# Editing a nanobody against trigger factor

The target is trigger factor from Roseobacteraceae, possibly a single domain of it: MRRLQDFLGDWRLAREITHGDGSAARFEGQAEWRAEDGGALYVETGELIIGTGRFAAERRYRWGADLSVWFDDGRFFHQVPPGGGAAAHWCDPDQYDAEYDFSRWPEWTARWRVRGPRKDYEMLSHYRR

The starting nanobody, numbered sequentially like the target: DVQLVESGGGLVQAGGSLRLSCAASGFTSSRKVNYWGRQAPGKGREWVSGIENGDTLKYYASSVKGRFTISRDNAKNTLYLQMNNLKPEDTALYYCATNESMFIDDSTKDIYWGQGTQVTVSS

Co-folded model of the target and the binder:
């Protein structure tokens, strides 16, 4: 069972994004869970690679002590299961499904599958210390 | 009927600043204006910056990193690009765009582009 304390600090992050048409993107960088009252600020920074294009990228979430994950504007995103496993988010008309794997802690993964009328892709994020 | 109108372009000396705006209308709640692209004379269009994921994910072409900042005012349905330390090679027609995909994708069919606003940077 993971707790917020297990995530705090700095992580290496690699992400692979695969579309149903075979196109791909990658992200390489780092993530930090920075402790704050009642939770943590999640900040990732690095390079997003799409075809021949390279983009400096950053992303932020807020995590609660219960492993709830929120967008920076305060909207709820999803709940991370403490033992790993499934989570979901409905963003009409698209379904976002996640699978968290903590079985090789402190290496762990989050896999997202996104399906909708115009979307068909998968993202695999690999975190290491 | 999504409509995208860019403004804020103009003529500026190298080292100067401009702030581009993209006013958007006709959106459903699930479609937002997210991207800036540009096209220099005689060149292909290139992606400049994007904002996604509830405005938490921001990314920039390496040529503009640290000089350009993307932001969005959701109450006004307006996308911004603050451009600082402008260089002659930034001279281009700048477009805003919307795409429901999570990231910029060269093959997407659902991109709506604005008419563009001209930025000209003199040496």
């Amino acid at each position: 069972m993971r707790r917020l304390q297990d995530f705090l600090g700095d992580w290496r992050l690699a992400r692979e994004i695969t579309h149903g048409d075979g196109s791909a993107a990658r992200f390489e960088g780092q993530a930090e869970w920075r402790a704050e009252d009642g939770g943590a600020l999640y900040v990732e920074t690095g390079e997003l690679i799409i075809g021949t294009g390279r983009f400096a990228a950053e992303r932020r979430y807020r995590w609660g002590a219960d492993l709830s994950v929120w967008f920076d504007d305060g909207r709820f995103f999803h709940q991370v299961p403490p033992g790993g496993g499934a989570a979901a988010h409905w963003c009409d008309p698209d379904q976002y499904d996640a699978e968290y794997d903590f079985s090789r802690w402190p290496e762990w993964t989050a896999r997202w599958r996104v399906r909708g009328p115009r979307k068909d892709y998968e993202m695999l994020s690999h975190y290491r210390r | 009927d999504v409509q995208l109108v860019e403004s804020g372009g103009g003529l500026v000396q190298a080292g100067g600043s401009l702030r581009l705006s993209c006013a958007a209308s006709g959106f459903t709640s699930s479609r937002k204006v997210n991207y800036w692209g540009r096209q220099a004379p005689g060149k292909g269009r290139e992606w400049v910056s994007g904002i996604e994921n509830g405005d938490t994910l921001k990314y920039y072409a390496s040529s503009v990193k640290g000089r350009f900042t993307i932001s969005r005012d959701n109450a006004k349905n307006t996308l911004y690009l603050q451009m600082n330390n402008l260089k002659p090679e930034d001279t281009a027609l700048y477009y805003c765009a919307t795409n429901e995909s999570m990231f910029i994708d060269d093959s997407t069919k659902d991109i709506y582009w604005g008419q563009g606003t001209q930025v000209t940077v003199s040496s």

Every structure and effect described here comes from a computer prediction of the interface, not from measurement.

## Y59E

The binder's Y59, in CDR2, rests against target L48, F55 and A57. What happens with glutamate there? The edit is strongly disfavored by the calculation, and the nanobody can no longer be placed reliably. A charge probably suits this nonpolar patch much less than a ring does.

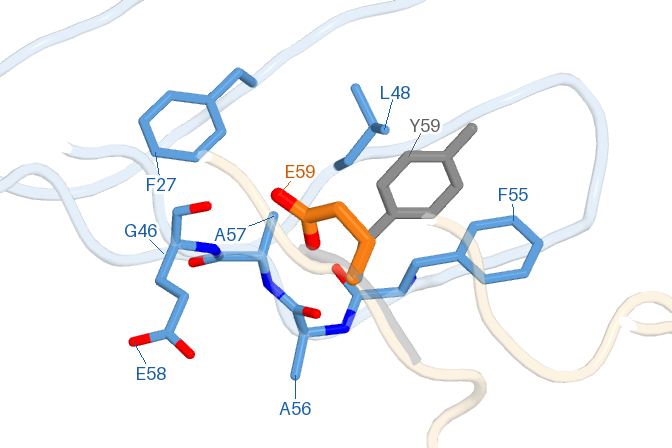
Y59E laid onto the earlier pose near target L48, F55 and A57, with the old side chain gray, the new one orange and target residues blue. The close-ups each come from a single predicted structure, whose polar contacts are dashed; the text follows the consensus of the predictions, so the two can differ.

## S30R + R31L

In CDR1, S30 grazes target P93, while R31 sits near the like-charged target R118. What if they become arginine and leucine? The calculation disfavors the pair. L31 finds no steady partner and R30 now lies near R118, so the repulsion may simply have moved.

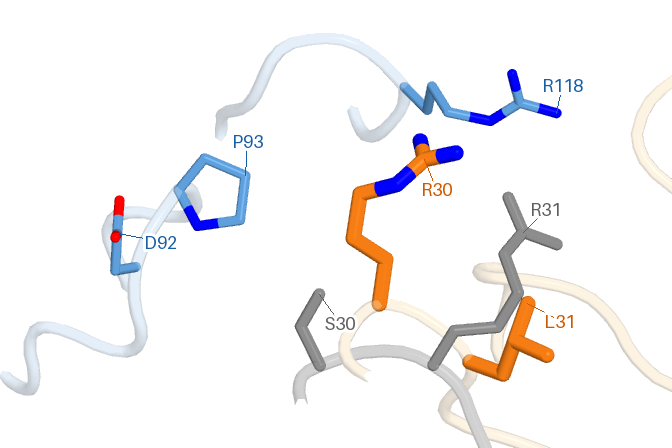
S30R + R31L beside target D92, P93 and R118.

## L57M + M102H + I104F

Binder L57 leans on target R59. In CDR3, M102 meets target Y121 and M123, and I104 brushes target I50. How do methionine, histidine and phenylalanine fare in their places? Together they are disfavored.

M57 keeps its contact and F104 settles against target I50 and F55, but H102 only skims target H19. Losses elsewhere, including binder N53's hydrogen bond to target Y61, may outweigh the new packing.

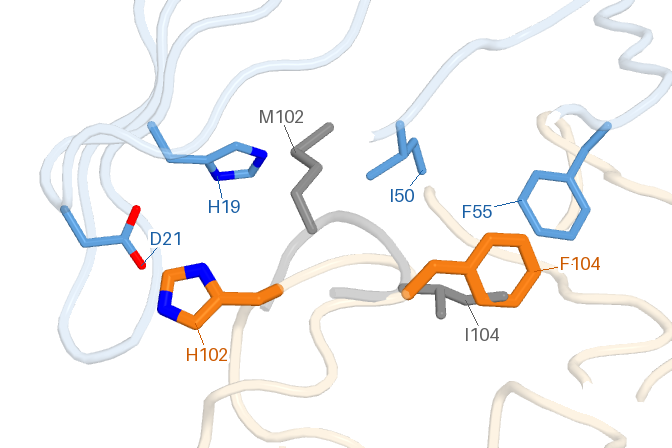
M102H and I104F near target H19, I50 and F55, with the old binder laid onto the new pose.

## K58T + I104Y

Binder K58 pairs its backbone with that of target E58, and I104 lightly touches target I50. Do threonine and tyrosine help? This design is disfavored by the calculation. The backbone bond survives, as it needs no particular side chain. Y104 reaches target I17, but the pose shifts and binder M102 leaves target Y121, possibly to accommodate the larger ring.

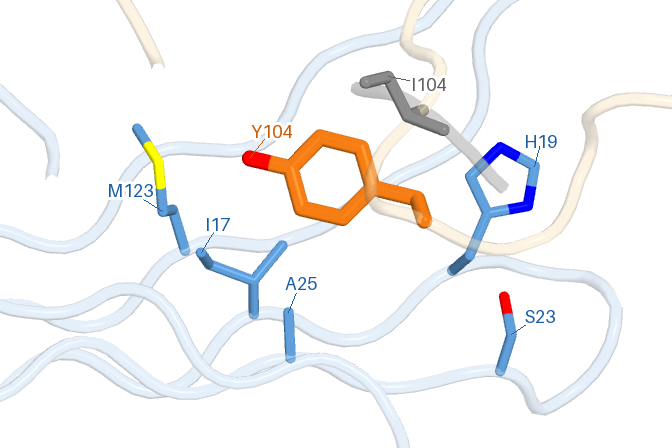
I104Y near target I17, H19 and M123, with the old binder laid onto the new pose.

## S30K + Y59H

What about lysine for S30, beside target P93, with histidine for Y59, on target L48, F55 and A57? The calculation strongly disfavors this and finds no dependable pose. Histidine may be too small and polar for the patch, though its effect cannot be separated from the lysine's.

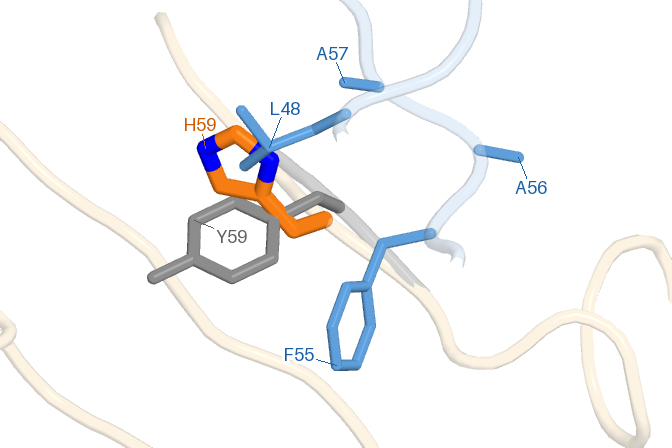
Y59H laid onto the earlier pose beside target L48, F55 and A57.

## G54Y + T56S + Y59D

In CDR2, G54 grazes target F71 and R75, T56 rests on F71, and Y59 covers the patch around target L48. Can tyrosine, serine and aspartate take over? The trio is heavily disfavored, leaving the binding geometry uncertain. The charge at 59 is a likely culprit, given Y59E, but the other edits could contribute.

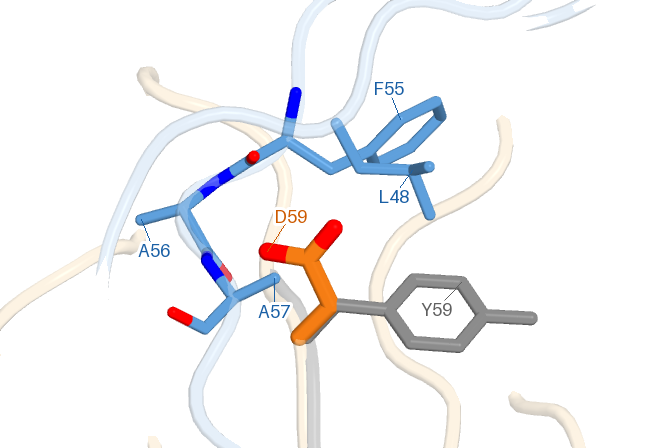
Y59D laid onto the earlier pose near target L48, F55 and A57.

## N53I + M102S

Binder N53 hydrogen-bonds to target Y61, and M102 lies against target Y121 and M123. What do isoleucine and serine change? The calculation is about indifferent, so the starting design remains the current lead. I53 makes only glancing contacts, while S102 touches Y121 and hydrogen-bonds to it. Gains and losses may cancel, or neither original side chain matters much.

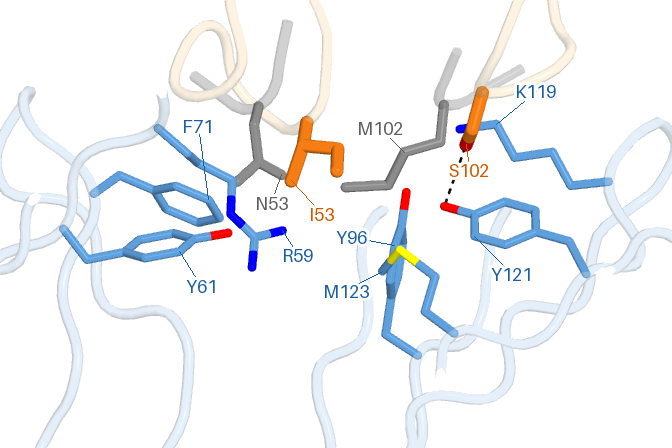
N53I + M102S among target Y61, F71, Y121 and M123.

## L57A + M102G

What follows from trimming L57, which contacts target R59, to alanine, and M102, on target Y121 and M123, to glycine? The pair is favored by the calculation, and this design becomes the current lead.

Binder A57 still touches target R59, to which binder Y59 now hydrogen-bonds. In CDR3, F103 trades target L48 for Y121, and I104 takes over target F55 from Y59. Smaller residues may let the loops resettle, though neither edit can be credited alone.

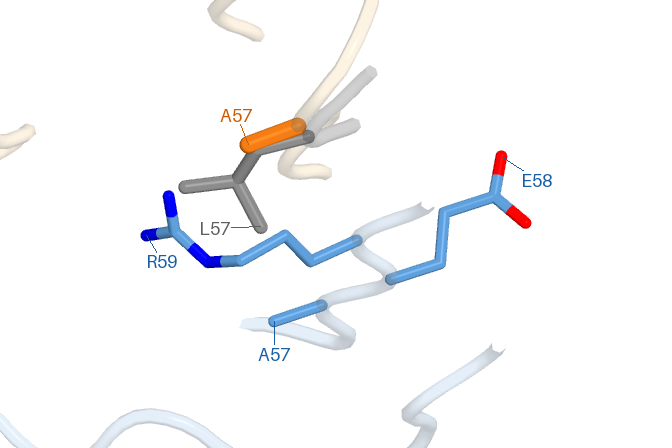
Binder edit L57A beside target A57, E58 and R59.

## G54E + S101G + D106F

Binder G54 skims target D72, D73 and R75, S101 brushes target R118, K119 and Y121, and D106 has no steady partner. How do glutamate, glycine and phenylalanine compare? The calculation favors them, and all three join the current lead.

E54 forms a salt bridge with target R75 and touches C91. The G101 backbone hydrogen-bonds to target K119, and F106 covers target I50 and F55 as binder I104 leaves F55. Matching acid to base and ring to nonpolar surface plausibly helps, but each edit's share is unknown.

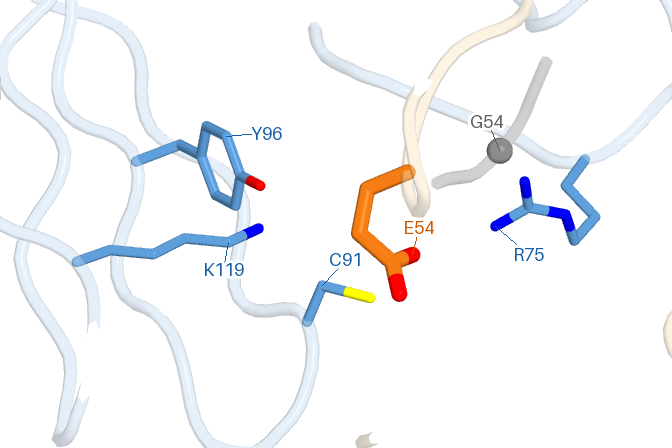
G54E near target R75, C91 and Y96, with the old binder laid onto the new pose.

## A57S

The binder's A57 sits against target R59. Does adding a hydroxyl matter? Serine is disfavored by the calculation. It keeps the contact, but binder E52 loses its salt bridge to R59. A polar group here may disturb the arrangement around that arginine.

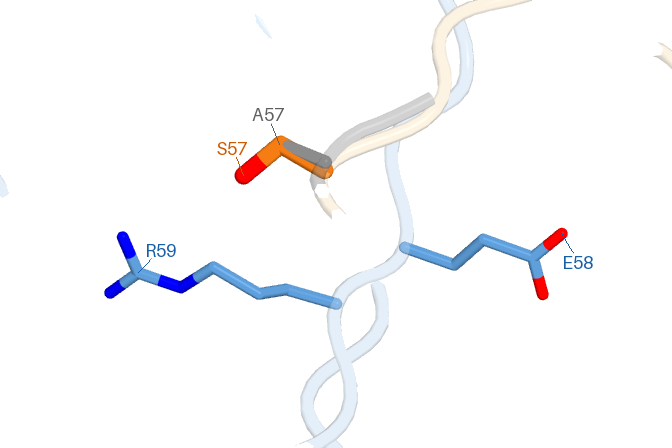
A57S next to target E58 and R59.

## E52W

What if tryptophan replaces E52, the CDR2 residue salt-bridged to target R59? The edit is strongly disfavored. W52 lies against target K119 instead, and binder D105 ends up near the like-charged target D21, while also hydrogen-bonding to S23. The bulky ring may rearrange CDR3, adding to any cost of removing the charge.

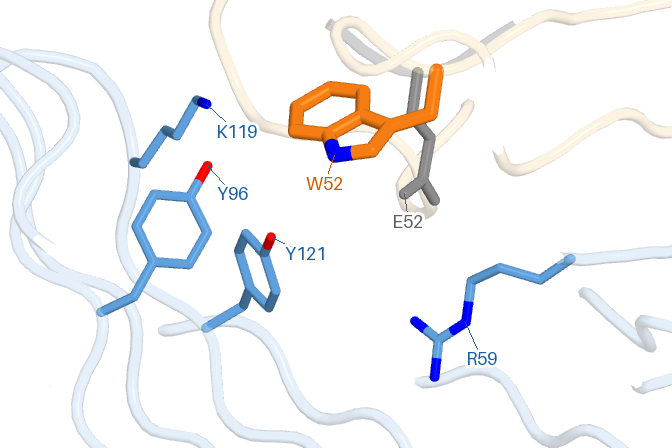
E52W among target R59, Y96, K119 and Y121.

## Y59R + E100I + F103M

Binder Y59 rests on target L48 and A57, E100 forms a salt bridge with target R118, and F103 meets target I17, H19 and Y121. Can arginine, isoleucine and methionine stand in? The calculation disfavors this by a wide margin and yields no trustworthy pose. Three contact points change at once, so blame is uncertain, although a charge at 59 is again suspect.

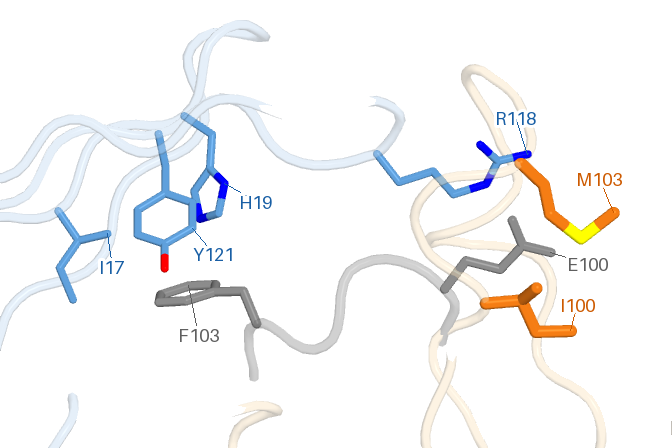
F103M and E100I laid onto the earlier pose near target I17, H19, R118 and Y121.

## E54Y + Y59W + F103V

Binder E54 pairs with target R75, Y59 covers target L48 and A57, and F103 touches target I17, H19 and Y121. What do tyrosine, tryptophan and valine bring? The combination is disfavored.

W59 keeps the nonpolar contacts and adds target F55. Y54 lies against target F71, R75 and C91 and hydrogen-bonds to H89, but cannot form a salt bridge. V103 has no stable contact. The missing charge and valine's short reach are both plausible costs.

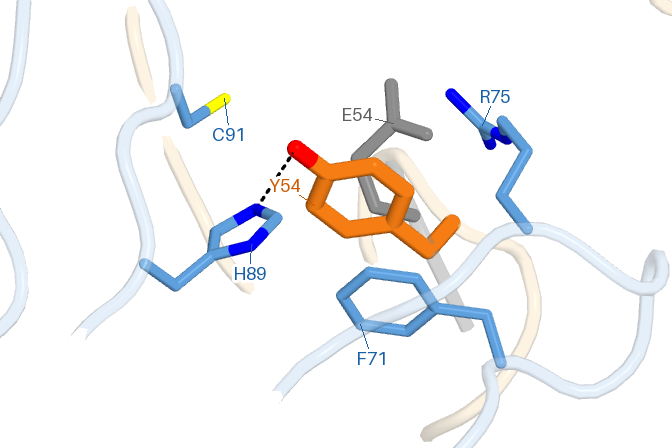
E54Y among target F71, R75, H89 and C91.

## F103K

And if F103, lying on target I17, H19 and Y121, becomes lysine? This edit is favored by the calculation and enters the current lead. K103 touches the same three residues, probably using its long hydrocarbon stem.

Elsewhere, binder E54 and E100 gain backbone hydrogen bonds with target R75 and R118, respectively. Binder D55 settles against target R59 as E52's salt bridge disappears, so that bridge seems dispensable. The benefit may come from these wider adjustments.

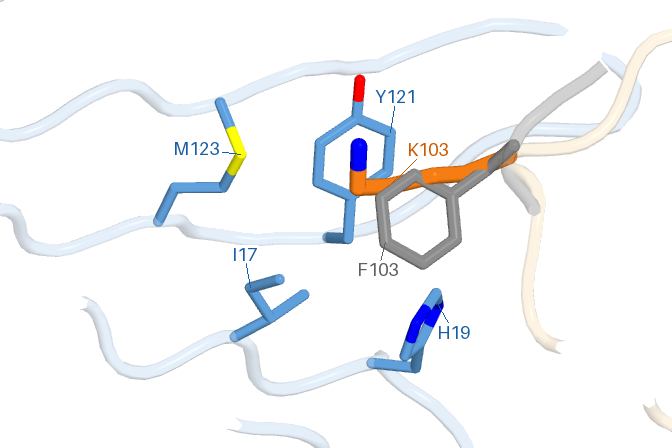
F103K beside target I17, H19, Y121 and M123.

## G102A + K103E

Binder G102 grazes target R118 and K119, while K103 spans target I17, H19 and Y121. How do alanine and glutamate do? The calculation disfavors the pair. A102 only brushes K119, E103 retains just Y121, and the contacts that came with lysine vanish. Glutamate may be too short or unsuitably charged, or alanine may restrict the loop.

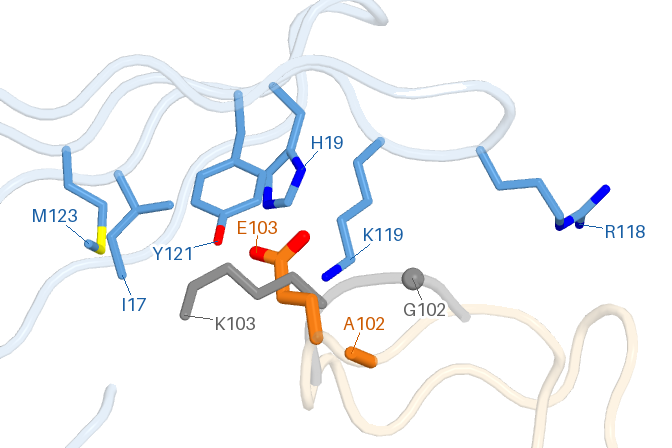
G102A + K103E near target I17, H19, K119 and Y121.

## What this target wants

The best design carries G54E + L57A + S101G + M102G + F103K + D106F, and the calculation strongly favors it over the start, with a confidently predicted interface.

Its sequence is: DVQLVESGGGLVQAGGSLRLSCAASGFTSSRKVNYWGRQAPGKGREWVSGIENEDTAKYYASSVKGRFTISRDNAKNTLYLQMNNLKPEDTALYYCATNEGGKIDFSTKDIYWGQGTQVTVSS

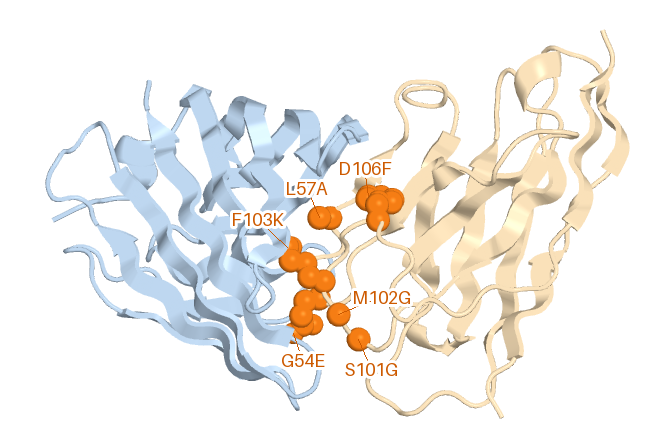
The final complex, with the target pale blue, the binder pale orange and side chains that differ from the start as orange spheres.

The predictions favor aromatic cover for the target's nonpolar patch of L48, I50, F55 and A57, supplied by binder W47, Y59 and F106. Alongside it, binder K58 and Y60 pair backbone to backbone with target E58 and A56.

They also favor acids facing the target's arginines: binder E54 with R75, D55 with R59, and E100 with R118. Binder position 103 suits a side chain long enough to span target I17, H19 and Y121, with lysine preferred over phenylalanine. Alanine at binder 57 and glycines at 101 and 102 fit too, though each arrived with other edits.

The main things to avoid in the binder are charged or small polar residues at 59 and tryptophan at 52. Serine at 57 is also disfavored, as are the combinations tried with valine or glutamate at 103 or an aromatic ring at 104.